# Tuning a minibinder against a DUF1801 protein

The starting design is a 71-residue minibinder that rests a helix and a strand against a DUF1801 domain-containing protein from Bacteroidota, possibly a single domain of it.

Target: MTEQYSIKVDEYIEKSPDFAKPILTYLREMIHEVCPDAEETIKWKFPTFMYKGKILCSITSFSSIAALDSGFIRK

Starting design: PEEKIAIKIIEKVLKFLKKNPKIAKKPLKITKSGYIYSGKIALKIPKPYLKSAFEIIKKFKEDYVIKMINN

The predicted pose of the binder on its target:
Amino acid sequence: MTEQYSIKVDEYIEKSPDFAKPILTYLREMIHEVCPDAEETIKWKFPTFMYKGKILCSITSFSSIAALDSGFIRK
Amino acid sequence: PEEKIAIKIIEKVLKFLKKNPKIAKKPLKITKSGYIYSGKIALKIPKPYLKSAFEIIKKFKEDYVIKMINN
Repeated sequence: MTEQYSIKVDEYIEKSPDFAKPILTYLREMIHEVCPDAEETIKWKFPTFMYKGKILCSITSFSSIAALDSGFIRK
Repeated sequence: PEEKIAIKIIEKVLKFLKKNPKIAKKPLKITKSGYIYSGKIALKIPKPYLKSAFEIIKKFKEDYVIKMINN
């Protein structure tokens, strides 16, 4: 079973830029407030929140907006 | 039921961004692949939820420029 709080998501946030750490932490906690049964996993190297085996959403931070436009979104 | 939960999450994220303009300095953008982003922070949603997400996002259009980006 997936866990409600995963150490892999902890590690992702720890590796994120300092500006992103409080934002990602806040979003993580807010998602659990909206859905206490949500479980955490990593998909496509991003923290992903699951409910009953279905994906709710994923969160991430980027070092630049150009990465979003060029490779990450274009697929 | 998971779609309603995801939409509620999106709504709360948008309210958070509206209250925190330093985080959302850039226009809010949305893609056909399900990325919703402002600046360097992104939320990705499953494509089936995209239409419902647009309804919620349009309600916040007063403070954001919403653009559909191909791909």

All structures and outcomes here are computed, and none has been measured. Residues belong to the binder unless marked as the target's.

Helix 1 covers a largely hydrophobic patch, with I9 against target I31, V34, L56 and C57. Strand 3 runs alongside a target strand, the backbones of A42 and K44 hydrogen-bonding to target T60 and S58. In the preceding loop, K40 extends this pairing to target F62. Each mutant is compared with the parent sequence, meaning the best design so far.

## Helix 1 and the strands

What happens with K8R, I41H and P46I, where K8 touches target V34, I41 meets target I23 and S61, and P46 lies against target I55?

The mutant is predicted to bind much worse, and no reliable bound arrangement emerges. A polar histidine may suit the greasy site at 41 poorly, but any of the substitutions could be responsible.

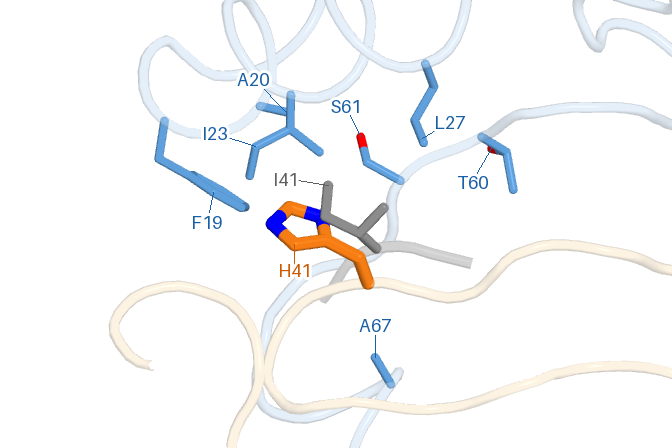
I41H, with the old side chain gray, the new one orange, and target residues including F19, I23 and S61 blue. Throughout, dashed lines are the polar contacts of just the one model drawn; a bond that most other predictions lack is treated as absent in the text.

How do K12R, Y35W and K40R fare? K12 contacts target M30 and V34, Y35 meets target F72, and K40 touches target F19, F62 and S63.

Together they are expected to help, and this becomes the parent sequence. R12 forms a salt bridge with target E33, W35 spreads over target F46, T60, F62 and I73, and R40 reaches target S64 and I65. Charge pairing and broader coverage plausibly outweigh V13 loosening from target L27 and M30, though no substitution can be credited alone.

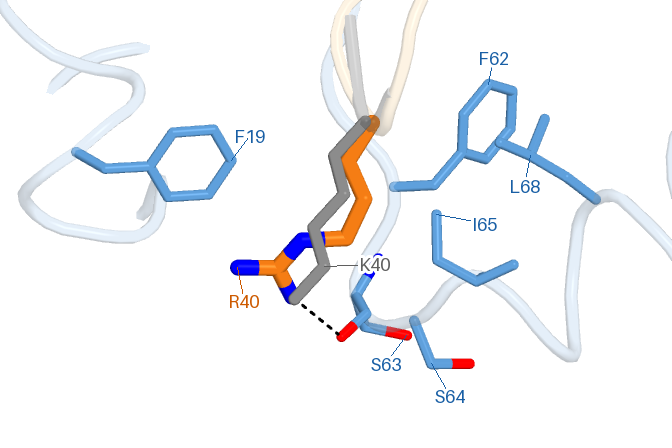
K40R beside target F19, F62, S63, S64 and I65.

Does E62K matter, given that E62 in helix 2 has no lasting contact with the target?

It is predicted to be neutral and is not kept. K62 also stays clear of the target, probably leaving the reversed charge little to act on.

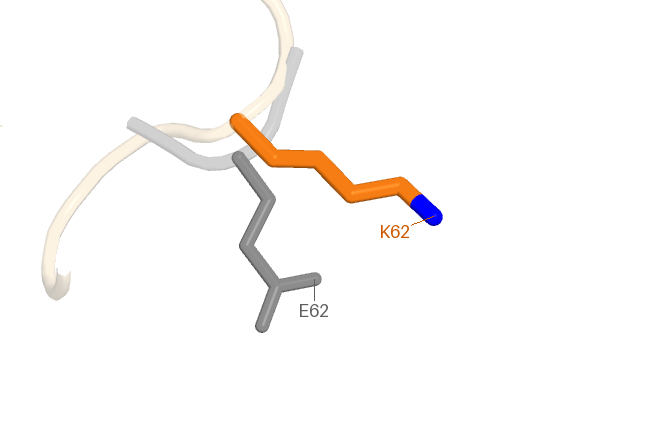
E62K, with no target residue near enough to draw.

What does V13Y do in helix 1, where V13 only grazes target L27 and M30?

This mutant is a poorer predicted binder. It docks differently, and Y13 finds no consistent partner, suggesting that this parent sequence does not readily accommodate the ring.

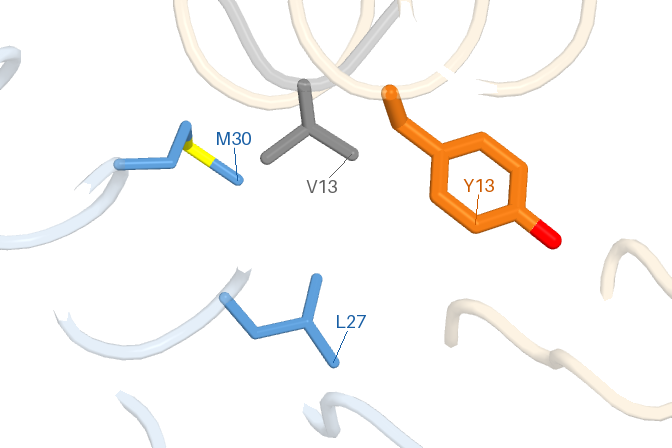
V13Y beside target L27 and M30.

What follows from W35F, R40K and E62K? W35 covers target F46, T60, F62 and I73, R40 touches target F19 and S63 through I65, and E62 is outside the interface.

The combination is predicted to be neutral, so the parent sequence stays. F35 retains target F46 and F62, and K40 keeps the hydrogen bonds to the target backbone. An aromatic ring at 35 and a long basic residue at 40 apparently suffice here.

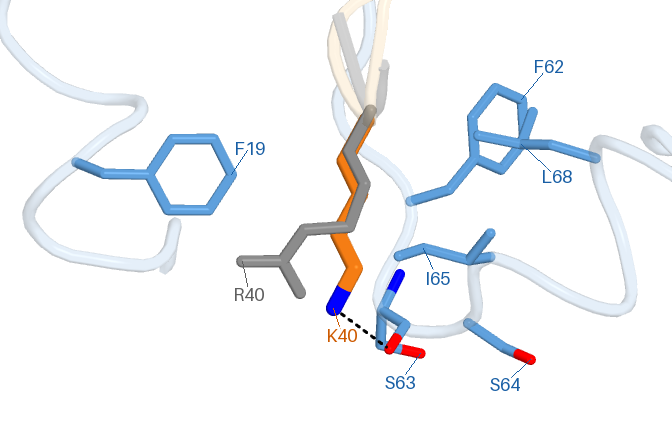
R40K near target F19, F62, S63 and I65.

How does the binder respond to E2K, S33G and A42Y? E2 contacts target K54, S33 skims target I73 and K75, and A42 touches target F62 while pairing with target T60.

It is expected to be a much weaker binder. Y42 adds contact with target T60 and S61, but the binder shifts and W35 loses target F62 and I73. Crowding at 42, repulsion between K2 and target K54, or a floppier glycine loop could each contribute.

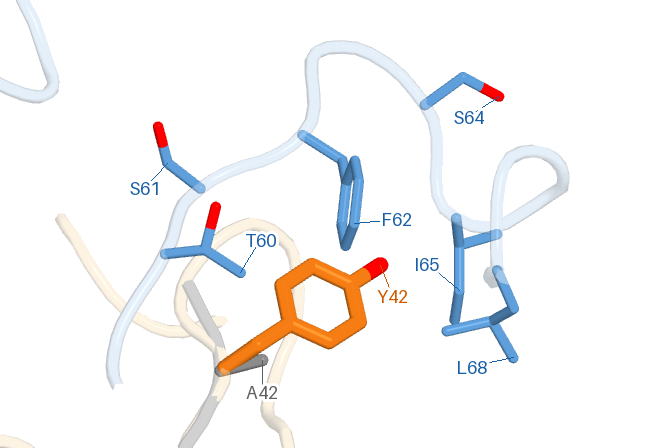
A42Y among target T60, S61, F62 and I65.

## Strand 2 and the target's tail

What is the effect of K15E, Y37I and Y64F, when only Y37 has a regular partner, target L68?

The mutant is a better predicted binder and becomes the parent sequence. I37 keeps target L68 and adds target I73, although I9 loses target M30 and W35 loses target F62. A branched aliphatic side chain may nestle well at 37, but the other substitutions could act indirectly.

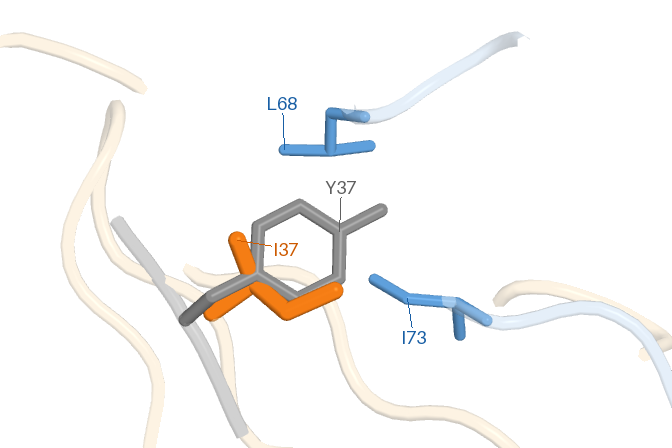
Y37I with target L68 and I73.

Does S33K make a difference in the loop where serine lightly brushes target I73 and K75?

It is predicted to bind about as well and is not adopted. K33 hydrogen-bonds to the backbone of target R74, but such a bond on a loop may gain little over bonding to water.

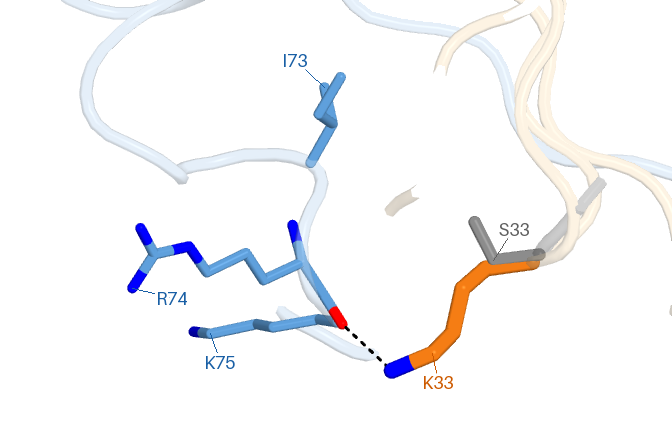
S33K near target I73, R74 and K75.

## The hydrophobic patch and the paired strand

What comes of I9F, L43W and N71Q? I9 sits among target I31, V34, L56 and C57, L43 touches target C57, and N71 meets target K75.

The set is predicted to be strongly deleterious. F9 trades target V34 and L56 for target L27 and M30, W43 moves to target I59, and Q71 disengages. R40 also loses a hydrogen bond to the backbone of target F62. The large rings may overfill the space around target C57.

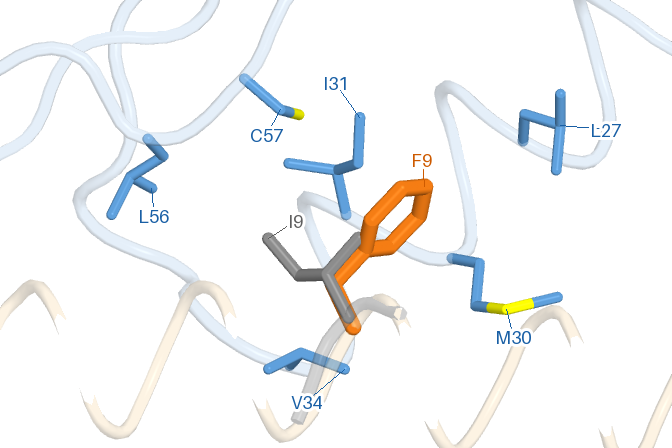
I9F amid target L27, M30, I31, V34, L56 and C57.

And I9W alone, replacing the same isoleucine against target I31, V34, L56 and C57?

It is predicted to bind much worse. W9 reaches target M30 and I59 but gives up target V34 and L56, while L43 parts from target C57. This isolates position 9, where a bulky ring seems to disturb the fit despite being hydrophobic.

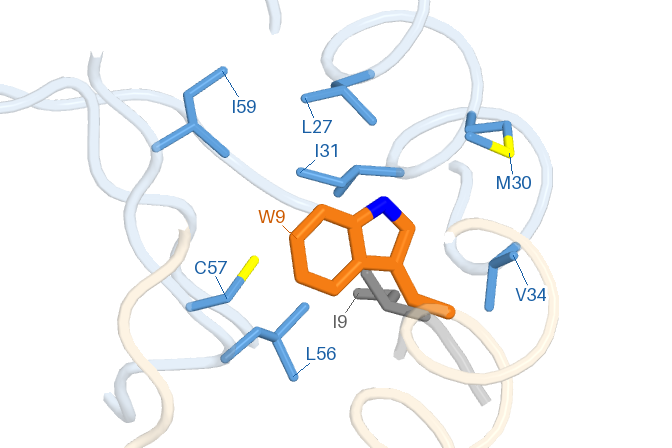
I9W amid target M30, I31, V34, L56, C57 and I59.

How do K8I, R40L and A42L turn out? K8 touches target V34, R40 hydrogen-bonds to target F62 and S63, and A42 lies against target F62.

They are expected to hurt considerably. I8 keeps target V34 and the backbone pairing survives, but L40 lacks arginine's additional hydrogen bonds. L42 now meets target T60 and I65, while I41 loses target F19 and A20. Lost polar contacts at 40 and added bulk at 42 are both plausible causes.

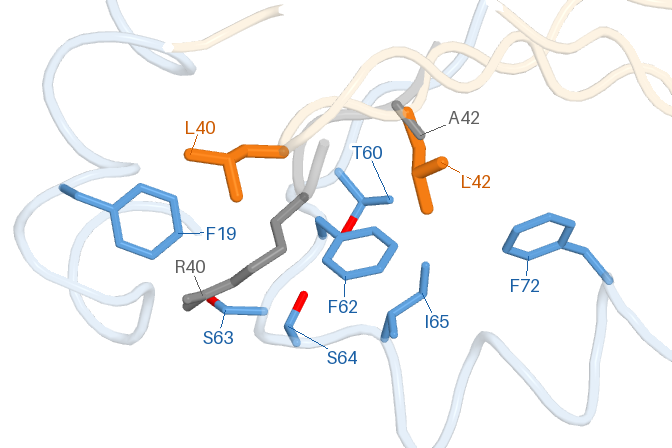
R40L and A42L near target F19, T60, F62, S63 and I65.

What if I9V shortens the side chain that spans target I31, V34, L56 and C57?

The mutant is expected to be a weaker binder. V9 holds target I31 and V34 but no longer reaches target L56 and C57. Considering the aromatic substitutions too, isoleucine appears well sized to bridge the target's helix and strand.

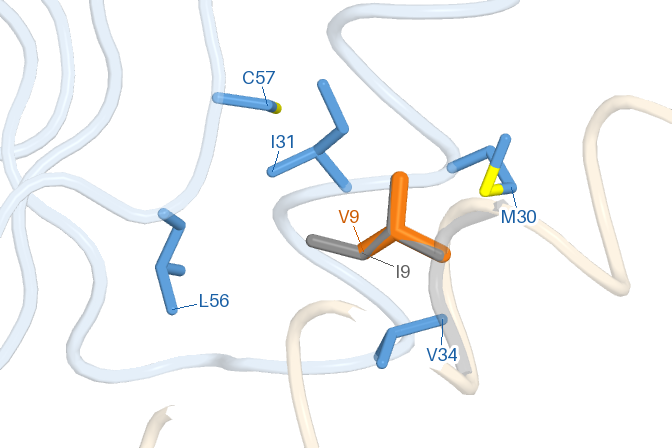
I9V with target I31, V34, L56 and C57.

Where do R40T, K44A and I45N lead? R40 bonds to target F62 and S63, K44 pairs with target S58, and I45 just reaches target L56 and C57.

The result is a much poorer predicted binder. The binder shifts, T40 and A44 have no stable contacts, and N45 merely skirts target I55. Both ends of the strand pairing seem to come loose, though the responsible substitution cannot be singled out.

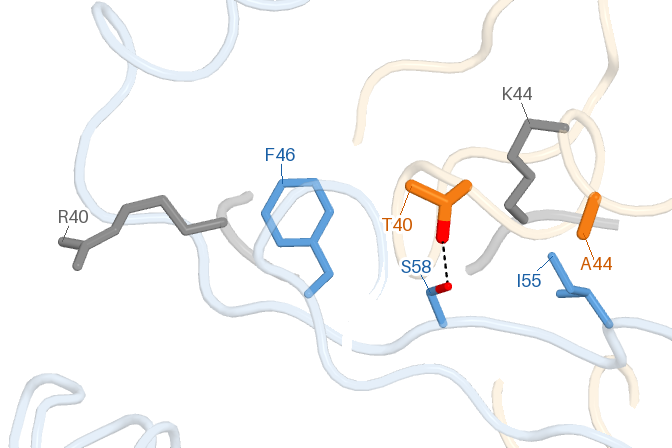
R40T and K44A, with the old binder overlaid on the new pose near target F46, I55 and S58.

What about S33E, R40H and K47N? S33 grazes target I73 and K75, R40 touches target F19, S64 and I65, and K47 has no regular partner.

This mutant is predicted to bind worse. Neither E33 nor N47 engages the target. H40 keeps target F19 and the backbone pairing but loses its other contacts along the target loop, so histidine's shorter reach is one possible cause.

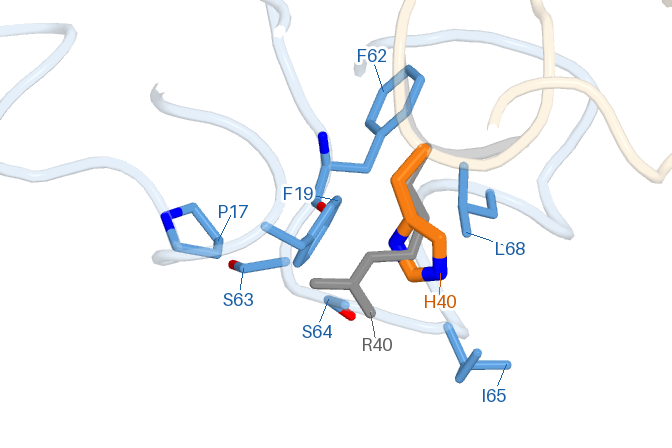
R40H near target F19, F62, S63, S64 and I65.

How does K44N fare, at a position whose backbone bonds to target S58?

It is predicted to be neutral, leaving the parent sequence unchanged. N44 makes the same backbone bond, which suggests that the lysine side chain is dispensable.

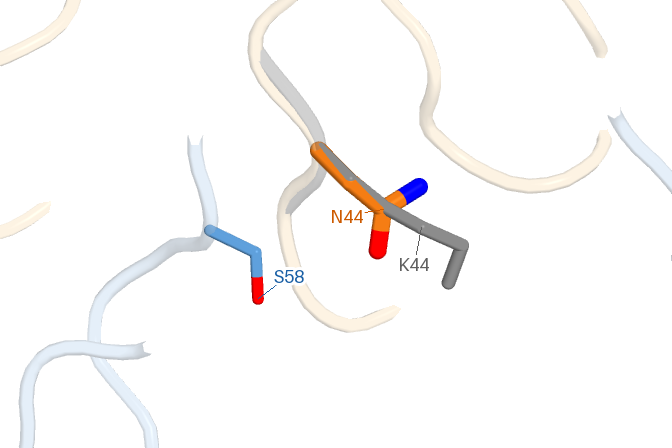
K44N opposite target S58.

## The target's helix and the F62 loop

What does V13Y do in the current parent sequence, where V13 still makes only glancing contact with target L27 and M30?

Here it is predicted to be beneficial and is carried forward. Y13 settles against target L27, I9 regains target M30, and L43 adds target I59, so the ring may fill spare room. The earlier parent sequence, in which V13Y is expected to hurt, lacks only K15E, Y37I and Y64F. The contacts do not reveal how these reverse the outcome.

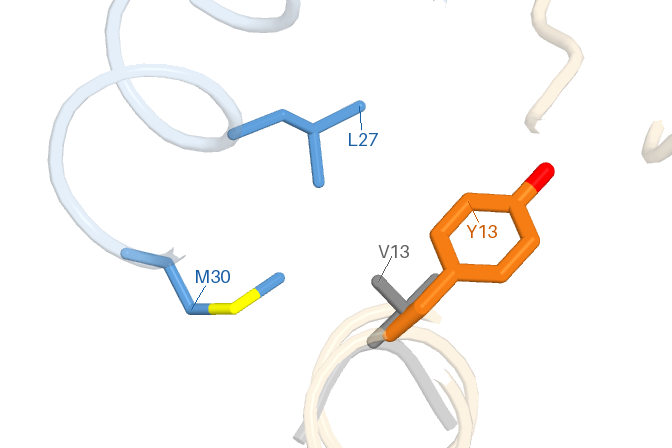
V13Y next to target L27 and M30.

What does R40K do by itself, when R40 touches target F19 and S63 through I65?

The mutant is predicted to bind about equally well and is not kept. K40 contacts target F19 and F62 and preserves the backbone pairing, without arginine's extra hydrogen bonds. Length and positive charge may therefore matter more than those particular bonds.

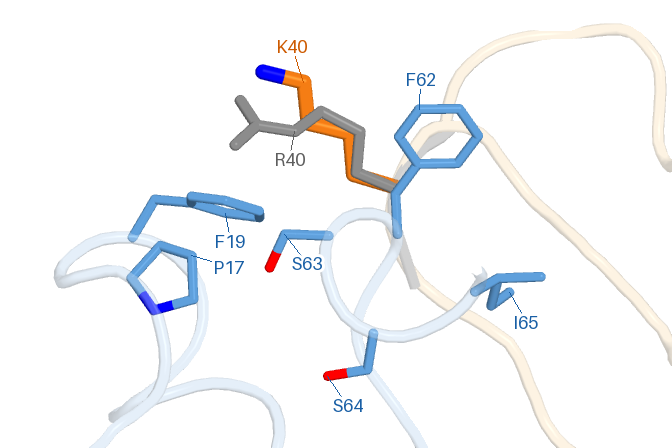
R40K beside target F19, F62, S63, S64 and I65.

How does A42E play out, where alanine touches target F62 and pairs with target T60?

It is expected to hurt. E42 keeps both interactions, but W35 loses target I73, and I37 loses target L68 and I73. As with the tyrosine and leucine mutants, a larger residue here may unsettle strand 2's contacts, and glutamate's charge could add a cost.

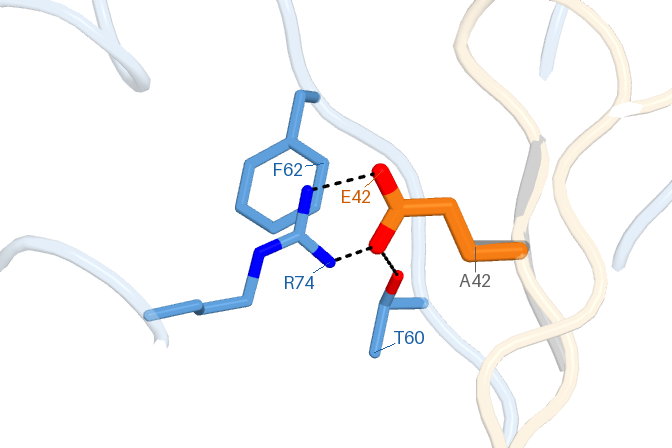
A42E near target T60, F62 and R74.

## The whole interface

The best design carries K12R, V13Y, K15E, Y35W, Y37I, K40R and Y64F. It is a far better predicted binder than the starting design, with a confidently modelled interface.

Best design: PEEKIAIKIIERYLEFLKKNPKIAKKPLKITKSGWIISGRIALKIPKPYLKSAFEIIKKFKEDFVIKMINN

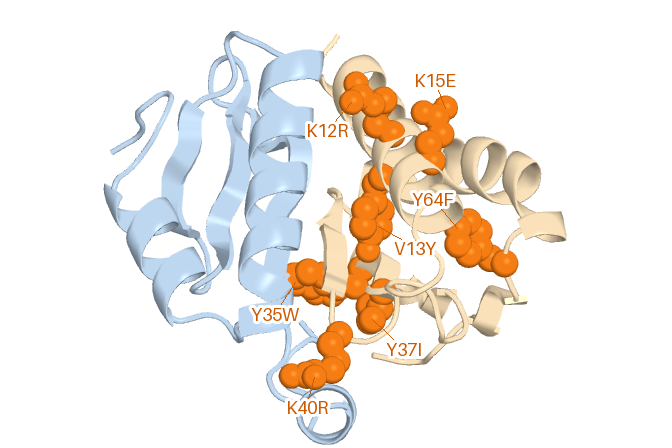
The whole complex, with the target pale blue, the binder pale orange, and side chains that differ from the start as orange spheres.

On helix 1, the predictions favor isoleucine at 9, bridging target I31 and V34 to target L56 and C57. Tyrosine at 13 suits target L27, but only in a compatible sequence. Arginine at 12, facing target E33, and isoleucine at 37, against target L68 and I73, belong to favorable combinations, though neither is tested alone. Position 35 accepts tryptophan or phenylalanine against target F46.

Along the paired strand, the predictions favor intact backbone bonds to target S58, T60 and F62, with arginine or lysine at 40 and a small alanine at 42. Position 44 tolerates asparagine. Keeping I41 and L43 aliphatic looks prudent, as does avoiding leucine, threonine or histidine at 40, although that evidence comes from combined substitutions. The clearest things to avoid are a shorter or bulky aromatic side chain at 9 and a larger one at 42.